Changes to an antibody Fv modelled against ComFB

A glutamate projecting from a helix, with heavy-chain loops gathered around it, marked the site where the starting antibody Fv met its target, the late competence development protein ComFB from Eubacteriales. All structures and binding outcomes described here were computed, not measured.

Target sequence: MLENHTEHLIREVLSENKQMYPSCNWAKWEDDVIQTVLNKMPPKYFLSTSDDAERLAYKYDKRLRMDALIKITEAVSEICVEE

Starting design: VH: QVQLQQSGADLVRPGASVKLSCTASGFTFTDSLMHWVKQRPEQGLEWIGRISIRYRRTKYAPKFQDKATLTADTSSNTAYLQLSSLTSEDTAVYYCGRLFGGSSWGQGTTLTVSS VL: DIVMTQSQKLMSTSVGDRVSITCKASQIIGLLVAWYQQKPGQSPKPLIYLASLRQTGVPDRFTGSGSGTDFTLTINNVQSDDLADYFCLQIAGLIFTFGAGTKLELK

Backbone model:
Amino acid sequence: MLENHTEHLIREVLSENKQMYPSCNWAKWEDDVIQTVLNKMPPKYFLSTSDDAERLAYKYDKRLRMDALIKITEAVSEICVEE
Amino acid sequence: QVQLQQSGADLVRPGASVKLSCTASGFTFTDSLMHWVKQRPEQGLEWIGRISIRYRRTKYAPKFQDKATLTADTSSNTAYLQLSSLTSEDTAVYYCGRLFGGSSWGQGTTLTVSS
Amino acid sequence: DIVMTQSQKLMSTSVGDRVSITCKASQIIGLLVAWYQQKPGQSPKPLIYLASLRQTGVPDRFTGSGSGTDFTLTINNVQSDDLADYFCLQIAGLIFTFGAGTKLELK
């Protein structure tokens, strides 16, 4: 099965860091934030039969996770409106 | 090469309005969140607001809510800061910039408001 | 508004020293702080984002640290080229705010 691991990465980084964005109504805006970040990052796909080492190297790439966090932060600033 | 080219220095009278420009190159303009910053010599840096180019959504600091209007023109890759009802307190250097990742500040535009 | 306080307005140092510039947020902001350097007549130059991530081209002697409310920019082995104003910026709120700045000068 072919899976988009960029989406998995973004969802995981967001889940780990949601507490940093208390002004964002995540019930309302989570999918918009994720969509915005997905459209700004190169996609990476793996087959479900792909080597685990390659998937783990992607999942734990520090530079890539920081890039995701930066883009999430920008997307929150762009999208989340709460008064 | 990423560049933000701002309009030249301007001298205006109190009570007038002015529209400052910031033209982008070397990156995808519509993906940008463009910020504007005011700097008076002794006041440091003040964040004016930001505009989402793609969604045309704006957010302003309360101090600038009734002073500043942010707009953009995607056909010319240009963001604008309009300042209204100018007073001597609006005399400053104004920067446009991207604040997330990479170095992306314009060179600044000096605005002088003088009677 | 989230207030960013840089308690040191002016710091005197010597080439080769280690300097720490501090910034305190009025509420918990996690890692959502950036640091900028500005020299006279120039635009601000980004140094650090997300508390500790150096921008491309920034020398290793610049380090950022802290989380929550207390943040530090440390300059090791100060060079004459490092003499500038330094500003923190919080990016946690809907309204962004700068610290008032810290000027670094030679003794």

Numbering ran sequentially along each chain, not by an antibody scheme. Changed residues belong to the binder, whose other residues are labelled heavy-chain or light-chain; the remaining residues belong to the target. Each mutant was built on, and compared with, the best design to that point, called the working design.

Heavy-chain S32A/Y55R replaced a CDR-H1 serine with no steady contact and a CDR-H2 tyrosine lying against target E78. With these changes in place, predicted binding was stronger than for the starting design. The alanine also stayed clear of the target, while the arginine packed against both E78 and I79. A long, positive side chain probably suited this acidic spot, although the changes were not tested separately. This mutant became the working design.

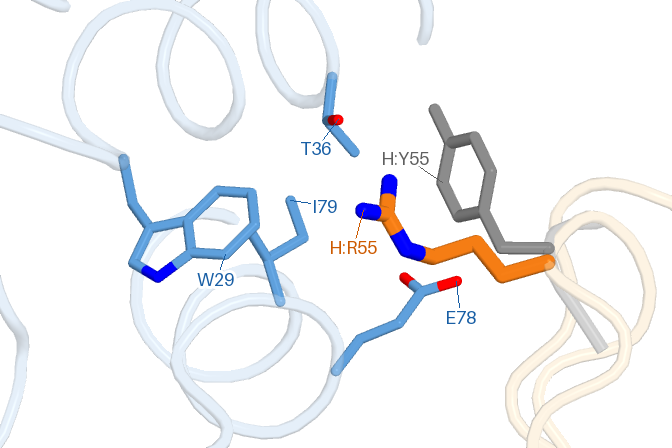
Heavy-chain Y55R near target E78 and I79, with the old side chain gray, the new one orange and target residues blue. These views use one predicted model apiece and draw its polar contacts as dashes; the description keeps to bonds found in a majority of the models.

Heavy-chain D31Q/F100V altered an aspartate that touched K40 and made a backbone hydrogen bond with it, and a CDR-H3 phenylalanine resting on T73 and E74. The pair was computed to reduce affinity. The glutamine only grazed K40 and the valine reached E74 alone, so lost contact at either position could have been responsible.

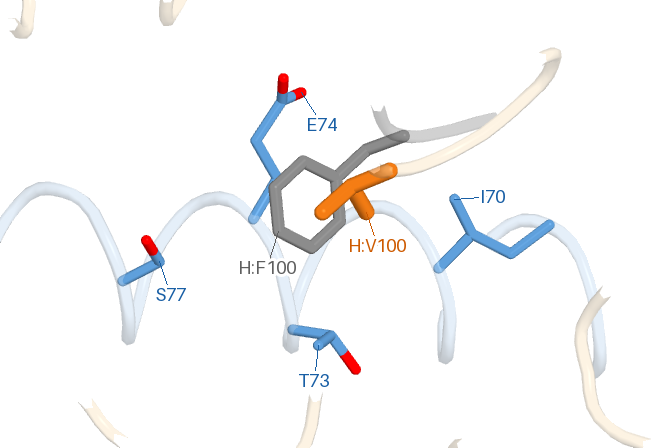
Heavy-chain F100V near target T73 and E74.

Heavy-chain F100I/light-chain L50S changed the same phenylalanine and a CDR-L2 leucine covering M20, L69 and T73. The target was predicted to find this mutant a looser partner. The isoleucine preserved the T73 and E74 contacts, but the binder shifted and the serine met only M66. A small polar residue was probably a poor cover for that largely hydrophobic patch.

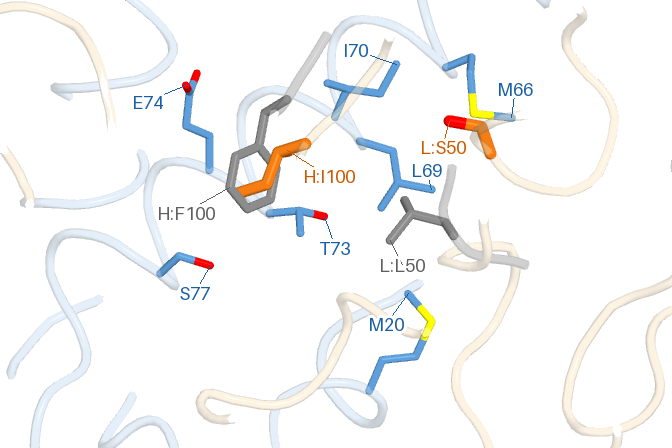
Heavy-chain F100I/light-chain L50S with target M20, M66, L69, T73 and E74.

Light-chain A92Q/F96Y involved two CDR-L3 residues, an alanine without steady contact and a phenylalanine that brushed S77. The predicted result was poorer binding. The glutamine reached P22 and the tyrosine hydrogen-bonded to S77, but light-chain L50 lost M20 and T73. The new contacts may not have repaid that loss of packing.

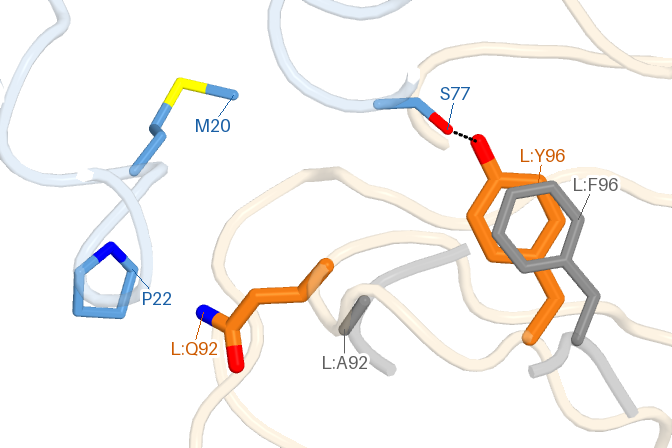
Light-chain A92Q/F96Y near target P22 and S77.

Heavy-chain R55Y/F100L removed the arginine on E78 and I79 and the phenylalanine on T73 and E74. In the model, this made a looser binder. The leucine kept both contacts, whereas the restored tyrosine touched only E78, and the binder shifted. Losing the positive charge beside E78 was a plausible contributor.

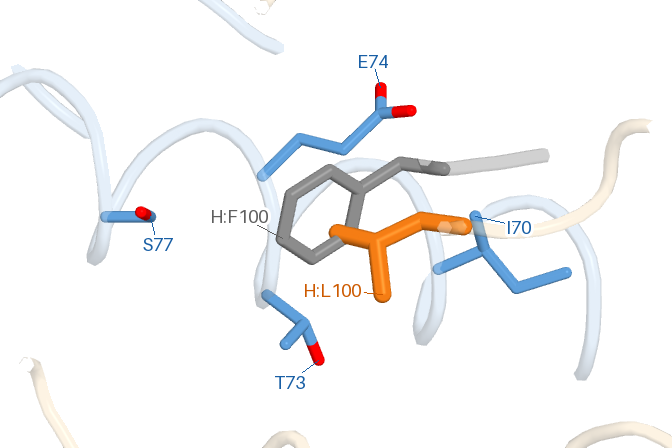
Heavy-chain F100L near target T73 and E74.

Heavy-chain L99F/F100I changed a leucine with no steady contact and, again, the phenylalanine on T73 and E74. Predicted binding was about the same as for the working design, which was retained. The new phenylalanine found no lasting partner, and the isoleucine held T73 and E74 in a shifted pose. An aromatic ring therefore seemed dispensable at heavy-chain position 100.

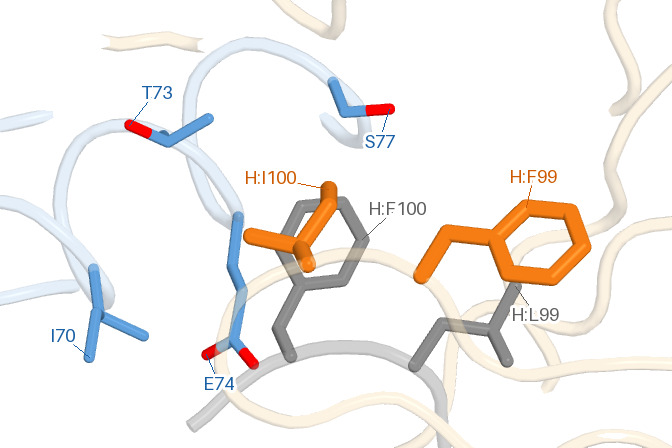
Heavy-chain L99F/F100I with target I70, T73 and E74.

Heavy-chain R50Y/R57K replaced two CDR-H2 arginines, the first hydrogen-bonded to the S77 backbone and the second without steady contact. The pair was computed to reduce affinity greatly. The tyrosine kept the hydrogen bond and the lysine formed a salt bridge with E82, but the binder moved and heavy-chain D31 left K40. These contacts did not explain so large a drop.

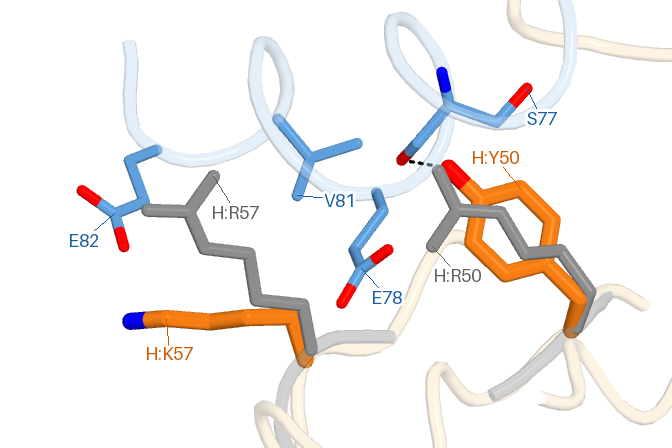
Heavy-chain R50Y/R57K near target S77, V81 and E82, with the old binder laid onto the new pose.

Heavy-chain L33K/light-chain T56S altered a CDR-H1 leucine packed against E78 and a CDR-L2 threonine that grazed R63. The target was expected to hold this mutant more loosely. The binder adopted a different pose, with the serine free of the target and the lysine bonding to the E78 backbone, touching V81 and pairing with E82. Placing a charge where the leucine had packed may have disfavored the original arrangement.

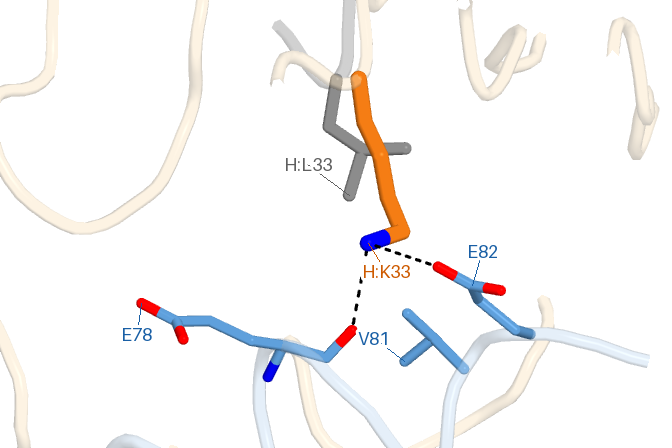
Heavy-chain L33K near target E78, V81 and E82, with the old binder laid onto the new pose.

Heavy-chain D31Y/R50Y changed the aspartate at K40 and the arginine bonded to the S77 backbone. Modelled binding was poorer. The tyrosine at position 50 again kept its hydrogen bond, while the one at 31 lay against N39 instead of K40. Losing an acid near that lysine, or accommodating a ring at 50, might have accounted for the decline.

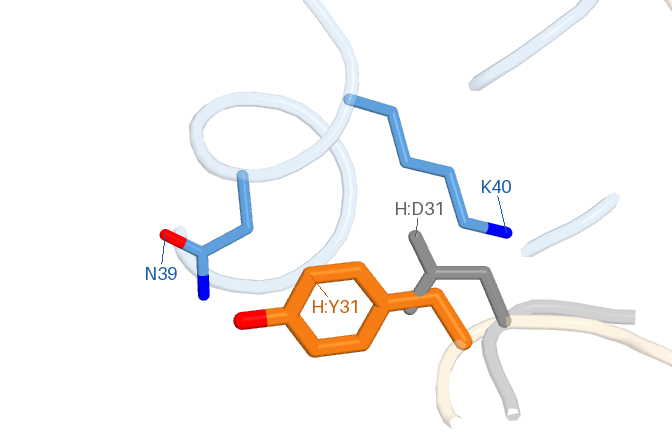
Heavy-chain D31Y near target N39 and K40.

Heavy-chain L33F/F100S replaced the leucine on E78 and the phenylalanine on T73 and E74. The prediction was a much looser binder. No reliable pose emerged, so new contacts could not be assigned. The larger residue may have crowded the target helix while the serine left it uncovered.

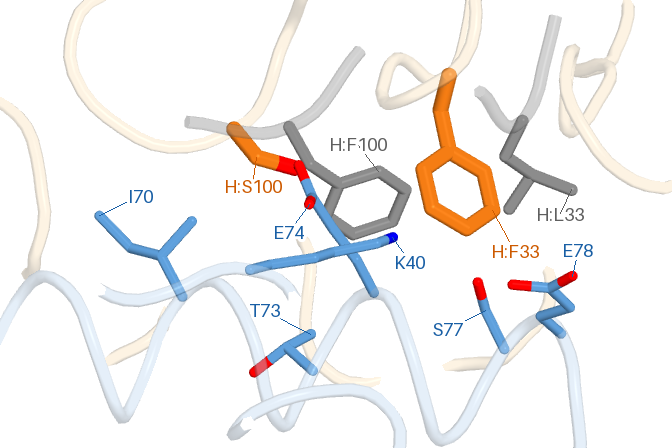
Heavy-chain L33F/F100S with target T73, E74 and E78.

Light-chain S52T/A92V enlarged two residues that had no steady target contact. With these in place, computed binding was weaker than for the working design. The threonine brushed M66 and the valine packed against M20, but light-chain L31 lost M20 and heavy-chain D31 lost K40 as the binder shifted. The added bulk seemed to rearrange the interface more than extend it.

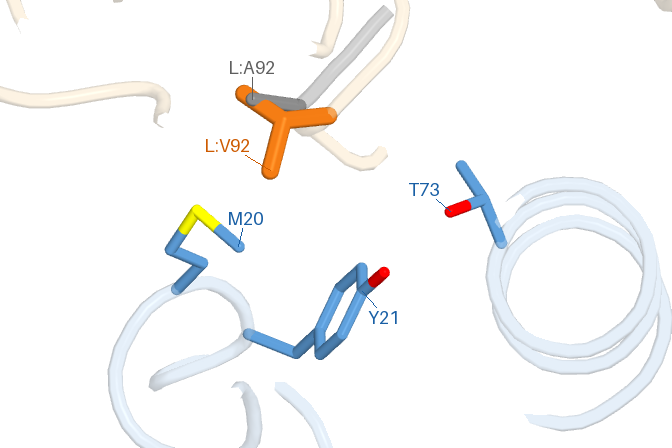
Light-chain A92V near target M20 and Y21, with the old binder laid onto the new pose.

Heavy-chain R55Y/light-chain L50S removed the arginine on E78 and I79 together with the leucine on M20, L69 and T73. The combination was predicted to reduce affinity sharply. The complex could not be placed with confidence. Each change had already appeared in a weaker mutant, and together they probably undermined both ends of the interface.

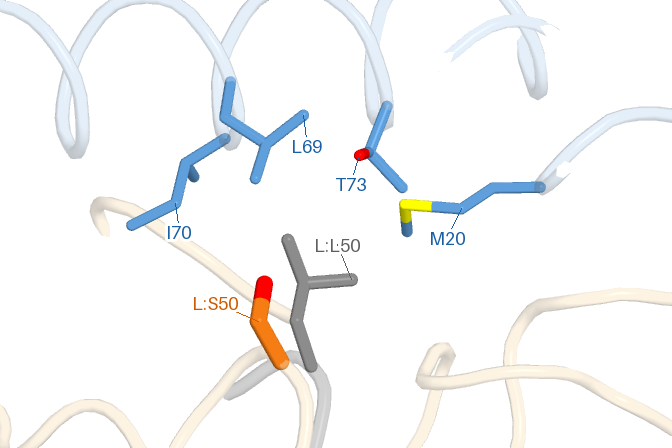
Light-chain L50S, laid onto the earlier pose, near target M20, L69 and T73.

Heavy-chain F100I/G101E changed the phenylalanine on T73 and E74 and the adjacent glycine, which only skimmed I70. The target was predicted to find this mutant a tighter partner. In a shifted pose, the isoleucine covered I70, T73 and E74. The glutamate formed a salt bridge with K71 and a backbone hydrogen bond with E74, despite lying near the like charges of D67 and E74. Because F100I had brought no gain in earlier pairings, the glutamate was the likelier source of improvement. This mutant became the working design.

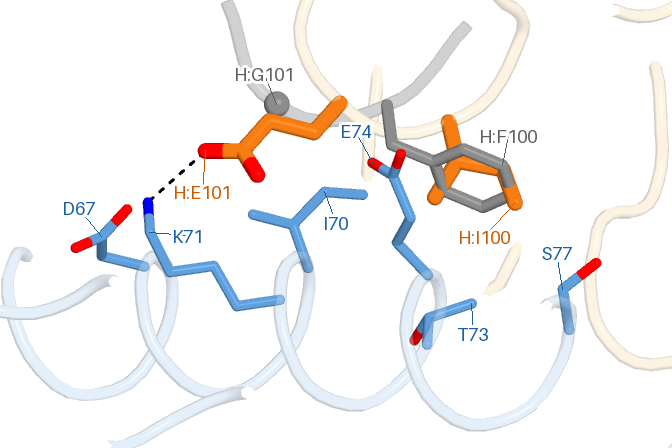
Heavy-chain F100I/G101E with target D67, I70, K71, T73 and E74.

Heavy-chain R57K/E101R replaced an arginine now resting on V81 and the glutamate paired with K71. The computed outcome was poorer binding. The lysine made only slight contact with V81, and the new arginine bridged to E74 but sat close to the positive K71. This suggested that pairing with K71 was worth more than pairing with E74, although R57K could also have contributed.

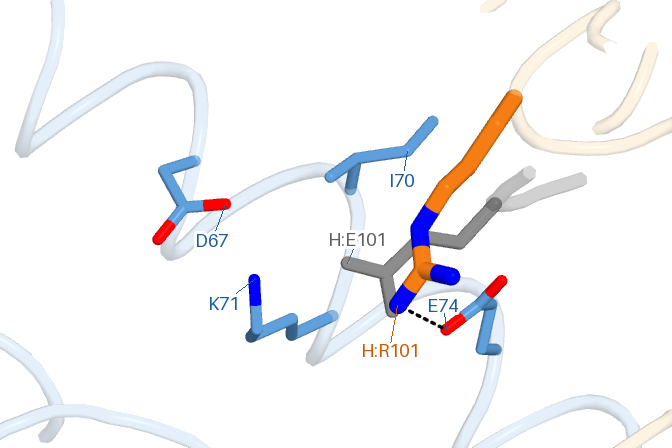
Heavy-chain E101R near target D67, K71 and E74.

Heavy-chain R50V/R55K changed one arginine hydrogen-bonded to S77 and another that now bridged to E78 and touched I79. The mutant was modelled as neither tighter nor looser, and was not carried forward. The valine scarcely reached S77, and the lysine packed on E78 without a salt bridge. The S77 hydrogen bonds thus appeared expendable, and retaining a positive charge near E78 may have been enough.

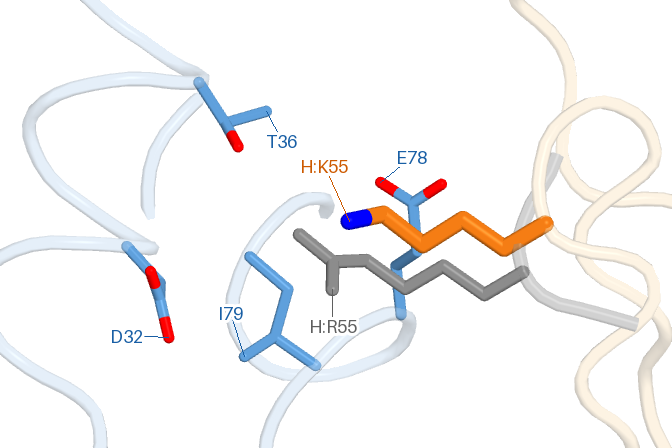
Heavy-chain R55K near target E78 and I79.

Heavy-chain I100W/light-chain L32Y put aromatic rings in place of the isoleucine on I70, T73 and E74 and a CDR-L1 leucine on Y21 and T73. Predicted binding was far weaker than for the working design. No dependable pose was found. Both original residues had touched T73, so the rings may have been too bulky to share that space.

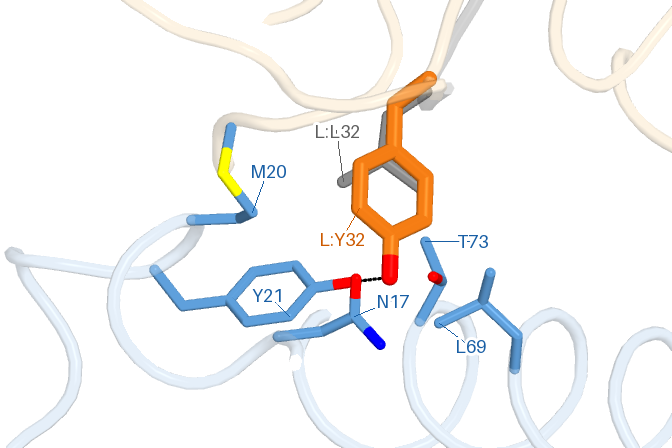
Light-chain L32Y near target M20, Y21 and T73.

Heavy-chain R57K/I100L made conservative swaps of the arginine on V81 and the isoleucine on I70, T73 and E74. The pair was computed to lower affinity. The lysine moved to E82 and the leucine kept the same partners, but hydrogen bonds from heavy-chain E101 to E74 and heavy-chain R50 to S77 were lost. Different branching may have disturbed CDR-H3, though R57K had also featured in earlier weaker mutants.

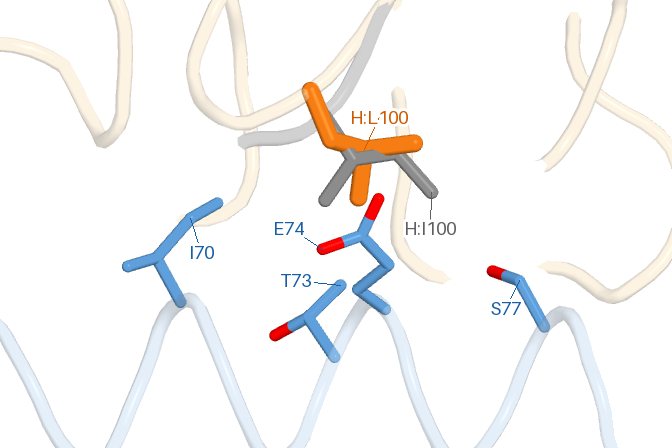
Heavy-chain I100L near target I70, T73 and E74.

Light-chain G30S/I95P altered a CDR-L1 glycine that grazed M20 and a CDR-L3 isoleucine with no steady contact. The target was expected to bind this mutant more tightly. The serine packed against M20, heavy-chain D31 regained K40, and heavy-chain R50 traded its S77 bonds for one to the E78 backbone. The proline stayed off the target but may have steadied its loop; the two effects could not be separated. Both changes were kept.

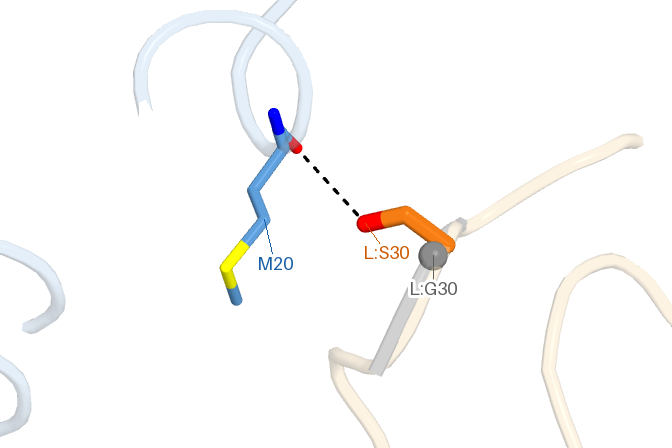
Light-chain G30S near target M20, with the old binder laid onto the new pose.

The best design overall carried heavy-chain S32A/Y55R/F100I/G101E and light-chain G30S/I95P. It was predicted to bind far better than the starting design, with a confidently modelled interface.

Final design: VH: QVQLQQSGADLVRPGASVKLSCTASGFTFTDALMHWVKQRPEQGLEWIGRISIRRRRTKYAPKFQDKATLTADTSSNTAYLQLSSLTSEDTAVYYCGRLIEGSSWGQGTTLTVSS VL: DIVMTQSQKLMSTSVGDRVSITCKASQIISLLVAWYQQKPGQSPKPLIYLASLRQTGVPDRFTGSGSGTDFTLTINNVQSDDLADYFCLQIAGLPFTFGAGTKLELK

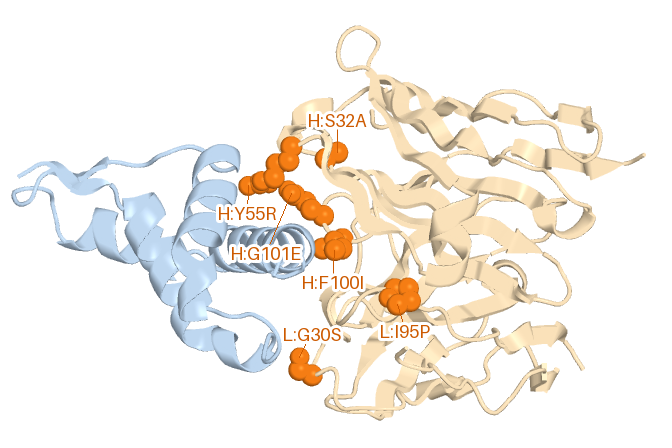
The final complex, with the target pale blue, the binder pale orange and side chains differing from the start as orange spheres.

Overall, the predictions favored hydrophobic cover along the target helix, flanked by matched charges. Heavy-chain position 100 did best with isoleucine against I70, T73 and E74, beside a glutamate at heavy-chain 101 paired with K71. Target E78 was well served by heavy-chain L33, a hydrogen bond from heavy-chain S52 and a positive residue at heavy-chain 55, while heavy-chain D31 met K40. The patch formed by M20, Y21, M66, L69 and I70 suited the light-chain leucines, notably L50 and L32, with light-chain S30 at its edge.

The predictions argued against serine at light-chain 50, tyrosine at heavy-chain 50 or 55, lysine at heavy-chain 33 or 57, a positive charge facing K71, and very small or very bulky residues over T73. Because changes came in pairs, these assignments remained inferences. New polar contacts with S77 or E82 did not by themselves signal stronger predicted binding.